Fitting a nanobody to a Lactococcus nuclear transport factor 2 family protein

The site on this Lactococcus protein, a member of the nuclear transport factor 2 family, posed a mixed chemical problem. Acidic side chains lay beside aromatic and aliphatic ones, so a binder had to cover oily surface without leaving buried charges unpartnered. Every structure and binding outcome described here was computed rather than measured.

Target sequence: MKLPKHIEQLLAAQANFDSKAYAANFAETAVVTDEGETYRGPAEIETWNRMTNANYHTVYKPVNFDEEKNVLTVEVSGTFPGSPIVLHQHYIFDAAGKIIKWEVL

Starting nanobody: QVQLQESGGGSVQAGGSLRLSCVASGSTRMIIRMDWYRQAPGKQRELVAGINFADRPTYGDFVKGRFTISRDNAKNTVYLQMDSLKPEDTAVYYCAAKQYLSLISSVYYWGHGTQVTVSS

The two are predicted to dock like this:
Amino acid sequence: MKLPKHIEQLLAAQANFDSKAYAANFAETAVVTDEGETYRGPAEIETWNRMTNANYHTVYKPVNFDEEKNVLTVEVSGTFPGSPIVLHQHYIFDAAGKIIKWEVL
Amino acid sequence: QVQLQESGGGSVQAGGSLRLSCVASGSTRMIIRMDWYRQAPGKQRELVAGINFADRPTYGDFVKGRFTISRDNAKNTVYLQMDSLKPEDTAVYYCAAKQYLSLISSVYYWGHGTQVTVSS
């Protein structure tokens, strides 16, 4: 599966539960939207990823990437109720290829 | 389940200050946001202030710098410092908390409220 550079790096960081490396894939102006909450900029995104890692121990298994829509289909497992679950993660990139928007559809 | 207990309400003269506290207990893991709302008689409940777990606050427009929200993560407690109080701030103040249940679901919990009365 061929992935955009910063999605590939994001998944590698997540596999190591490395929230600093995870957040480094996001632009300074990036926004993560999750469960109706927004996390603005790499510092908040790092804190959000660290909290979910600590509580859910989330492991991502990429299933498919839709290049037209920039949607990654991922199987997510962890210690949360209902694991495993399939998510559709939507990405928007800046001109440098950094992530400026991340959301679950 | 999460239980929320407000305290610090009471009566104060206009221009005075109060500090509200809300303690979350029970299954408090993954509380991602705590809020203060208020409801005056005959009015709809309105957001006063909220704070996420990354400590970024938000405020209702009517606050205009008079109130400050903060939290103590180690104690599962959120505070509302209310300064320069006006009679129109008279209301029941409710604590609310948003908790992630899973990656795709969350729930809101509400406290019972604490009365704030500001006399002219």

Numbering runs sequentially along each chain and follows no antibody scheme. Each variant was made from the best design so far, the current lead, and compared with it.

The first variant was K98->A. In the nanobody's CDR3, K98 formed a salt bridge with target E37 and a hydrogen bond to the backbone of target E35. The variant scored far below the starting design and had no reliable pose. Alanine could make neither bond, which probably cost the loop an anchor.

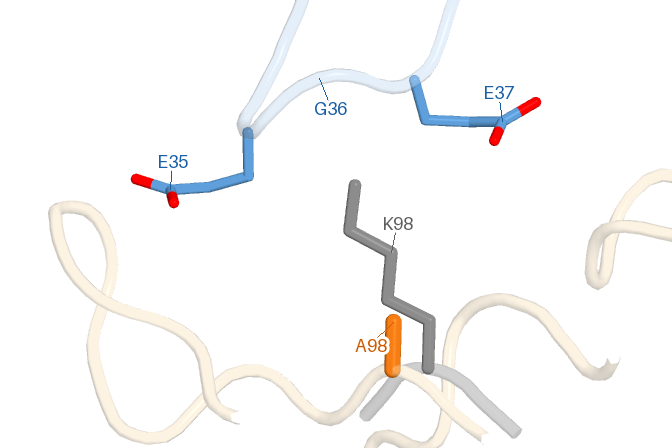
K98->A near target E35, G36 and E37, with the old side chain gray, the new one orange and target residues blue. In every panel, a dashed line is a polar contact in that particular model; the discussion ignores those that don't recur across predictions.

In R33->T + R56->Q, two arginines were replaced. R33 in CDR1 paired with target E37, while R56 in CDR2 paired with target E44 and hydrogen-bonded to target T38. The combination was predicted to be severely damaging, and its placement was uncertain. Losing two salt bridges was a plausible cause, though their shares could not be separated.

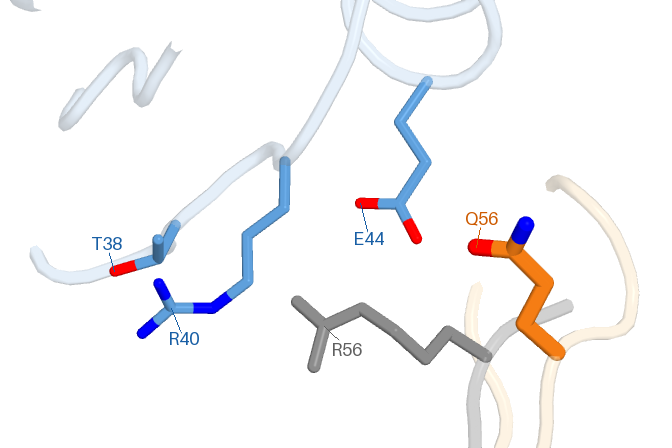
R56->Q near target T38, R40 and E44.

I32->R altered a CDR1 residue that rested against target E37 and M51. It underperformed badly in silico, with no dependable complex. Despite the nearby acids, a long, charged side chain apparently fitted this spot poorly.

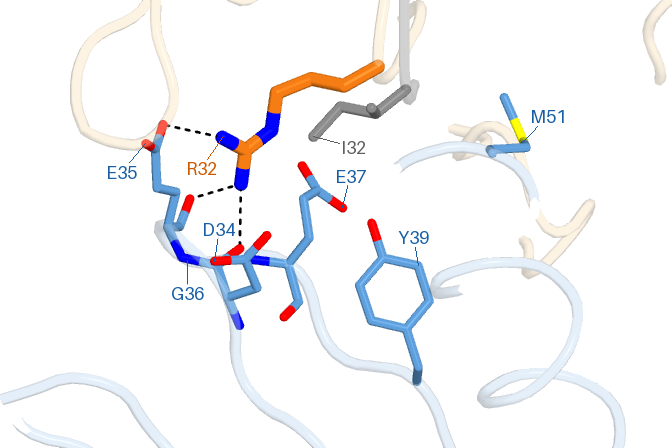
I32->R near target D34, E35, E37, Y39 and M51.

I32->Y + F53->I + K98->V changed I32 and K98 together with F53 of CDR2, which lay against target Y39, T47, W48 and M51. The variant was far inferior by the score and could not be placed with confidence. Valine, like alanine, lacked the bonding ability of K98, but no single edit could be blamed.

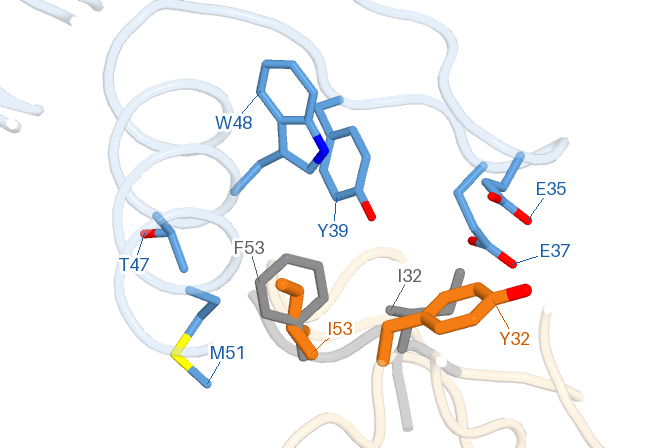
F53->I and I32->Y near target E35, E37, Y39, W48 and M51.

Y100->H + S106->I replaced two CDR3 hydroxyl groups. Y100 hydrogen-bonded to target D34 and Y39, and S106 to target E35. The pair was predicted to impair binding. Both new residues merely packed against E35, and binder K98 lost its salt bridge, suggesting that too many polar links had gone.

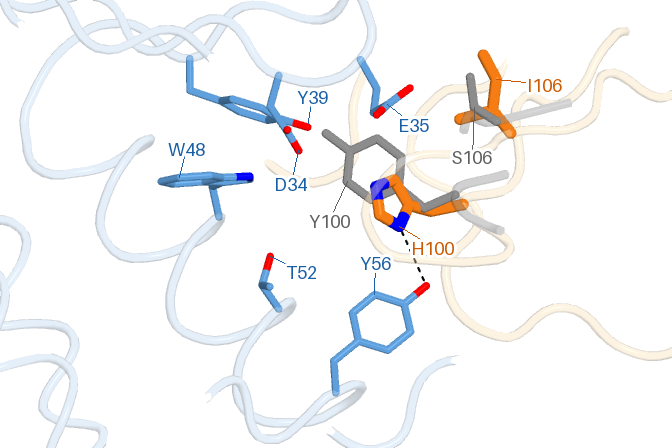
Y100->H and S106->I near target D34, E35 and Y39.

K98->L + Y100->K + S102->P removed the bonds of K98 and Y100 to the target's acidic stretch and altered S102, which only grazed target Y56, F80 and P81. It scored far below the current lead, without a credible pose. Either the nonpolar residue at 98 or a proline constraining CDR3 might have contributed.

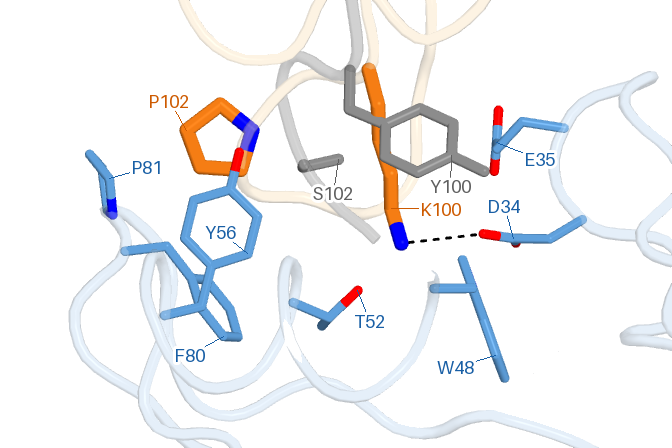
Y100->K and S102->P near target D34, E35, Y56, F80 and P81.

Y100->K was then made alone, again replacing the tyrosine bonded to target D34 and Y39. It was predicted to improve binding greatly and became the current lead. K100 formed a salt bridge with D34 and still packed against target E35, while binder N52 gained a hydrogen bond to the backbone of target T38. A flexible cation probably complemented the aspartate better than a neutral ring. The previous variant's decline thus seemed to stem from its other edits.

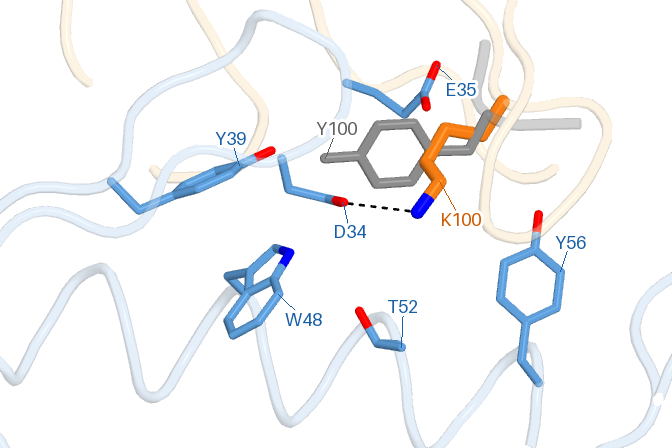
Y100->K near target D34, E35 and Y39.

A54->R + K100->R + L101->I changed the new lysine, the CDR2 alanine touching target E44 and T47, and a leucine that brushed target Y56 and P81. The variant underperformed in silico. R54 gained no salt bridge, and I101 remained peripheral. R100 kept the link to target D34 and reached target T52 and Y56, but binder N52 and R56 each lost a hydrogen bond to target T38. The larger side chains may have displaced CDR2.

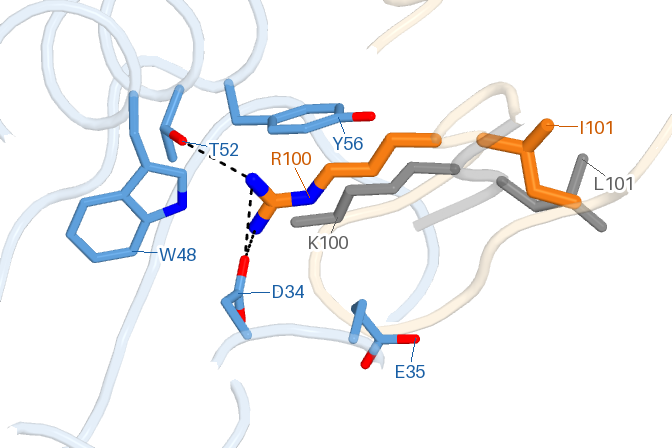
K100->R and L101->I near target D34, E35, T52 and Y56.

R29->K + R33->Y + R56->L exchanged three arginines: R29 of CDR1, hydrogen-bonded to target N55, and the partners of target E37 and E44. The predicted damage was severe, and no trustworthy pose emerged. As before, neutralizing positions 33 and 56 together may have left those glutamates short of partners.

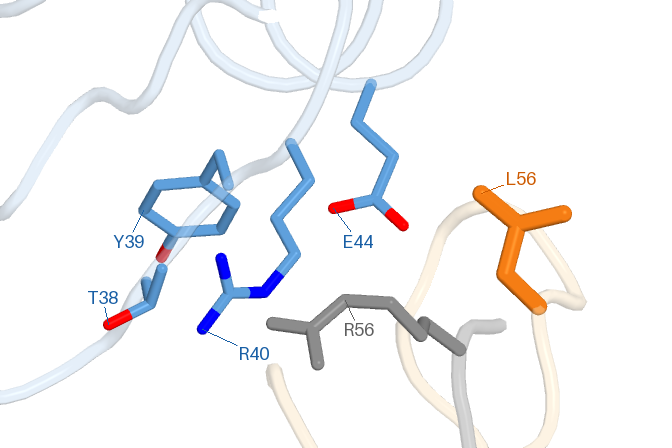
R56->L near target T38, R40 and E44.

I32->Y, on its own, put a ring in place of the isoleucine touching target E37 and M51. It was predicted to be tolerated, scoring about level with the current lead, which was retained. Y32 packed against E37 and hydrogen-bonded to the backbone of target E35. Binder R56 gained a salt bridge to E37 as K98 lost its own, so gains and losses perhaps cancelled.

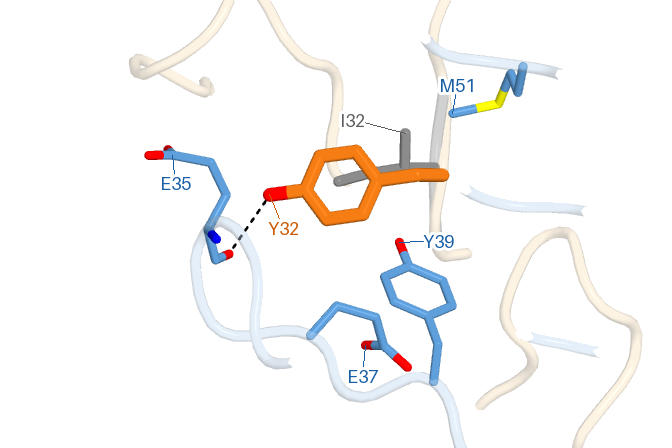
I32->Y near target E35, E37, Y39 and M51.

M30->N + P57->T + K100->R combined three changes. M30 in CDR1 covered target M51, N55 and Y56, P57 in CDR2 had no consistent contact, and K100 paired with target D34. The variant was inferior by the score. N30 hydrogen-bonded to N55 but left the other two residues, T57 stayed clear of the target, and R100 kept the salt bridge. Reduced nonpolar cover might have mattered, as might the hydrogen bonds that binder R56 lost to target T38.

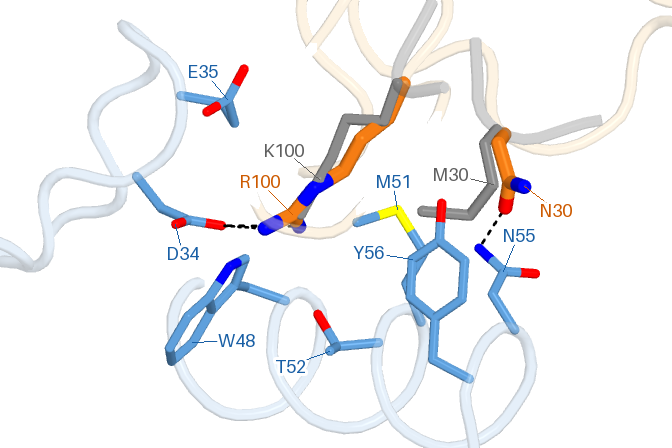
K100->R and M30->N near target D34, M51, N55 and Y56.

F53->N + R56->E changed the CDR2 ring, now packed against target M51, and the arginine paired with target E44. Binding was predicted to be greatly impaired, with no well-defined pose. A glutamate facing E44 would be expected to repel it, and asparagine offered little nonpolar surface.

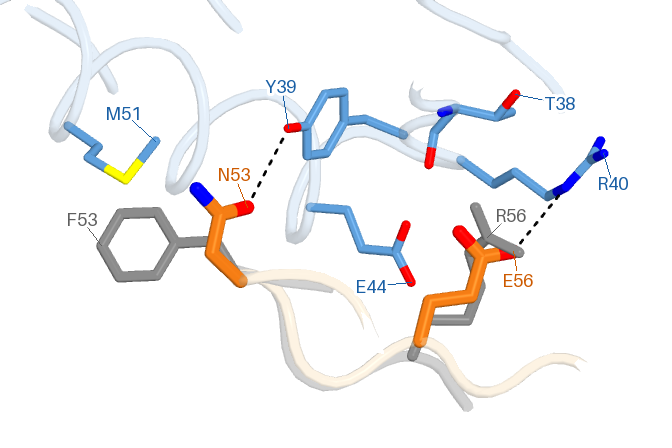
R56->E and F53->N near target T38, R40, E44 and M51.

F53->Y + L103->K added a hydroxyl to that ring and replaced the CDR3 leucine nestled among target Y56, V76, F80 and I85. The variant scored far below the current lead and lacked a convincing pose. A charge in so oily a pocket was the likelier cause, although neither edit was tested alone.

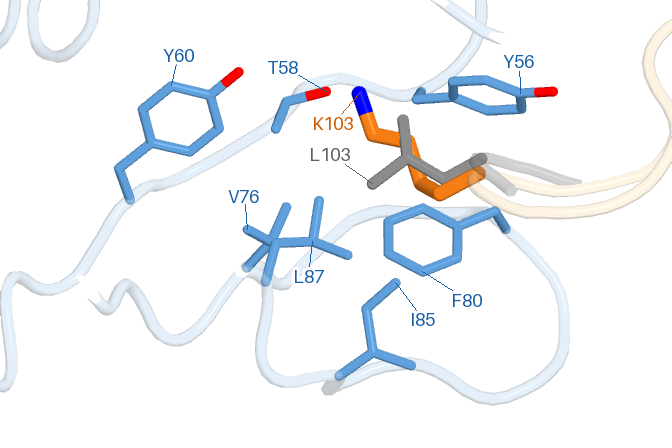
L103->K near target Y56, V76, F80, I85 and L87.

M30->N was next made singly, removing the methionine spread across target M51, N55 and Y56. It was predicted to be damaging. N30 hydrogen-bonded to N55 and Y56 but packed only against N55. The added bonds apparently did not repay the lost nonpolar contact, and this edit could have accounted for the earlier decline of the variant containing it.

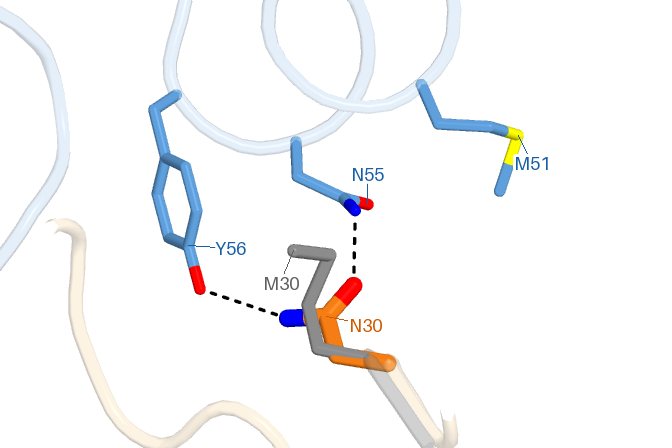
M30->N near target M51, N55 and Y56.

F53->M + K98->Y replaced the ring against target M51 and the lysine bonded to target E35 and E37. The pair outperformed the current lead in silico and took its place. M53 reached target Y39 and W48 as well as M51. Y98 kept the hydrogen bond to the E35 backbone, while binder R56 and N52 took up bonds to E37. Neither edit could be credited alone, but the salt bridge at 98 was evidently dispensable here. The backbone bond, unavailable to alanine, valine or leucine side chains, may have mattered more.

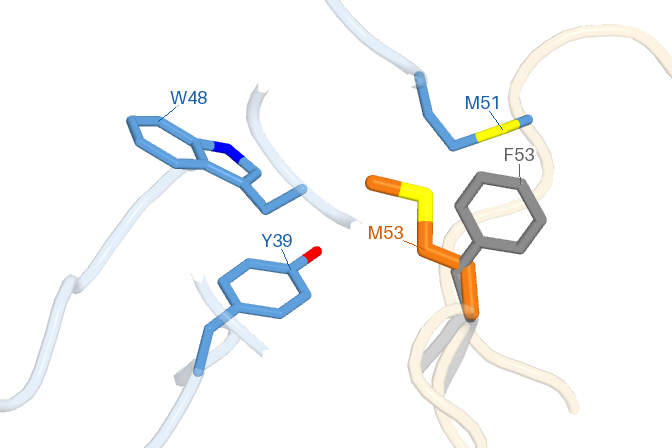
F53->M near target Y39, W48 and M51.

I32->N altered a residue that by now only skimmed target E35, E37 and Y39. The variant was far inferior by the score. N32 also made only glancing contact, while binder I104 and S105 gained backbone hydrogen bonds to E35. The contacts did not explain so large a drop; isoleucine may have supported the nanobody's own loops.

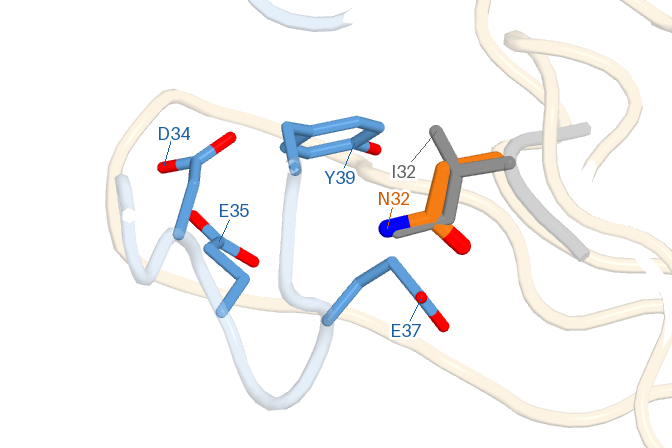
I32->N near target D34, E35, E37 and Y39.

A54->G + S106->T removed the methyl group touching target E44 and T47 and added one to the serine bonded to target E35. These small changes were predicted to be highly damaging and left the pose unresolved. Glycine might have loosened CDR2, or threonine crowded E35.

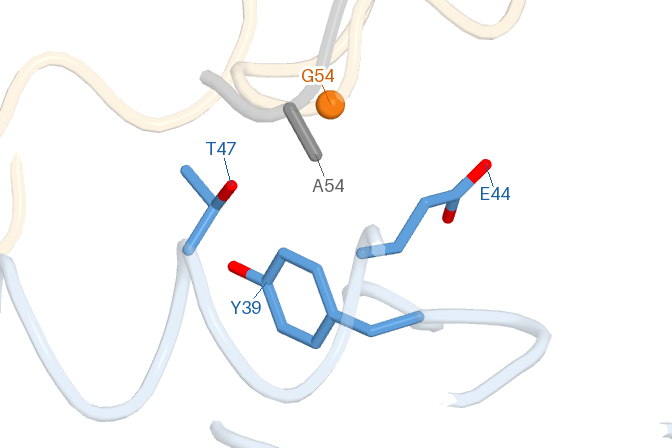
A54->G near target Y39, E44 and T47.

R29->L + R56->Q + S105->P replaced the arginine bonded to target N55, the arginine now bridging target E37 and E44, and a CDR3 serine at the fringe of target E35. It underperformed heavily in silico, again without a reliable complex. Lost arginine bonds offered one explanation and the rigid proline another.

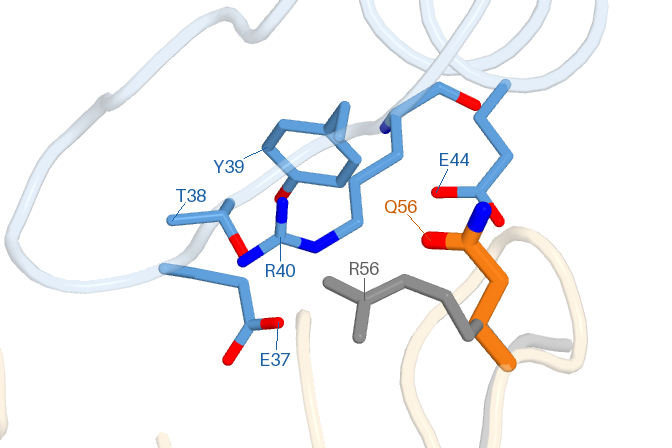
R56->Q near target E37, T38, R40 and E44, with the variant laid onto the earlier design's pose.

M30->F + N52->S + Y98->K changed the methionine over target M51, N55 and Y56, the CDR2 asparagine bonded to target E37 and T38, and the tyrosine bonded to the backbone of target E35. The combination was predicted to be advantageous and became the current lead. F30 kept the methionine's contacts and added target T52, whereas S52 made no lasting contact. K98 held the backbone bond and recovered its salt bridge to E37 as binder R56 lost its own. Broader packing and the restored lysine plausibly helped, though neither was isolated.

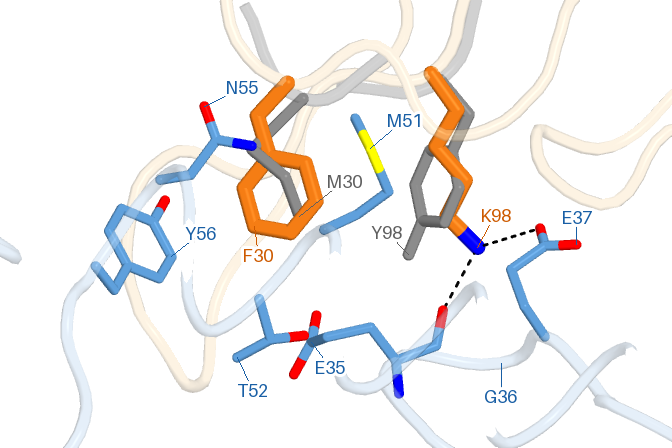
M30->F and Y98->K near target E35, E37, M51, T52, N55 and Y56.

This design was the overall best, scoring far above the start with a confidently predicted interface. It carried M30->F + N52->S + F53->M + Y100->K, with position 98 back at its original lysine.

Final nanobody: QVQLQESGGGSVQAGGSLRLSCVASGSTRFIIRMDWYRQAPGKQRELVAGISMADRPTYGDFVKGRFTISRDNAKNTVYLQMDSLKPEDTAVYYCAAKQKLSLISSVYYWGHGTQVTVSS

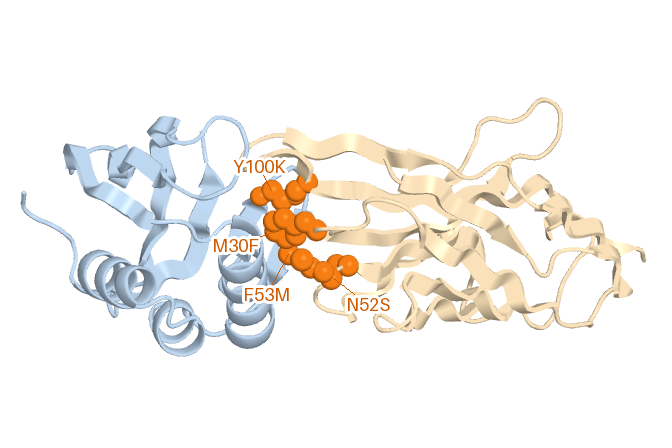
The whole final complex, with the target pale blue, the nanobody pale orange and side chains that differ from the start as orange spheres.

Against this target, the predictions favored well-placed cations facing the acids and nonpolar side chains beside them. The clearest preference was for lysine at binder position 100, opposite target D34. Position 98 appeared to need a side chain able to hydrogen-bond to the backbone of target E35, either lysine or tyrosine. Every lead also kept R33 against target E37, R56 against target E44 and S106 against target E35, although these were only ever edited in combination.

For packing, the predictions favored phenylalanine or methionine at binder position 30 over target M51 and Y56, methionine at 53 beside target Y39 and W48, leucine at 103 against target V76 and F80, and isoleucine or tyrosine at 32. They argued against asparagine at 30, asparagine or arginine at 32, and aliphatic residues at 98. Less certainly, they disfavored removing the charge at 56, burying one at 103, or putting proline into CDR3.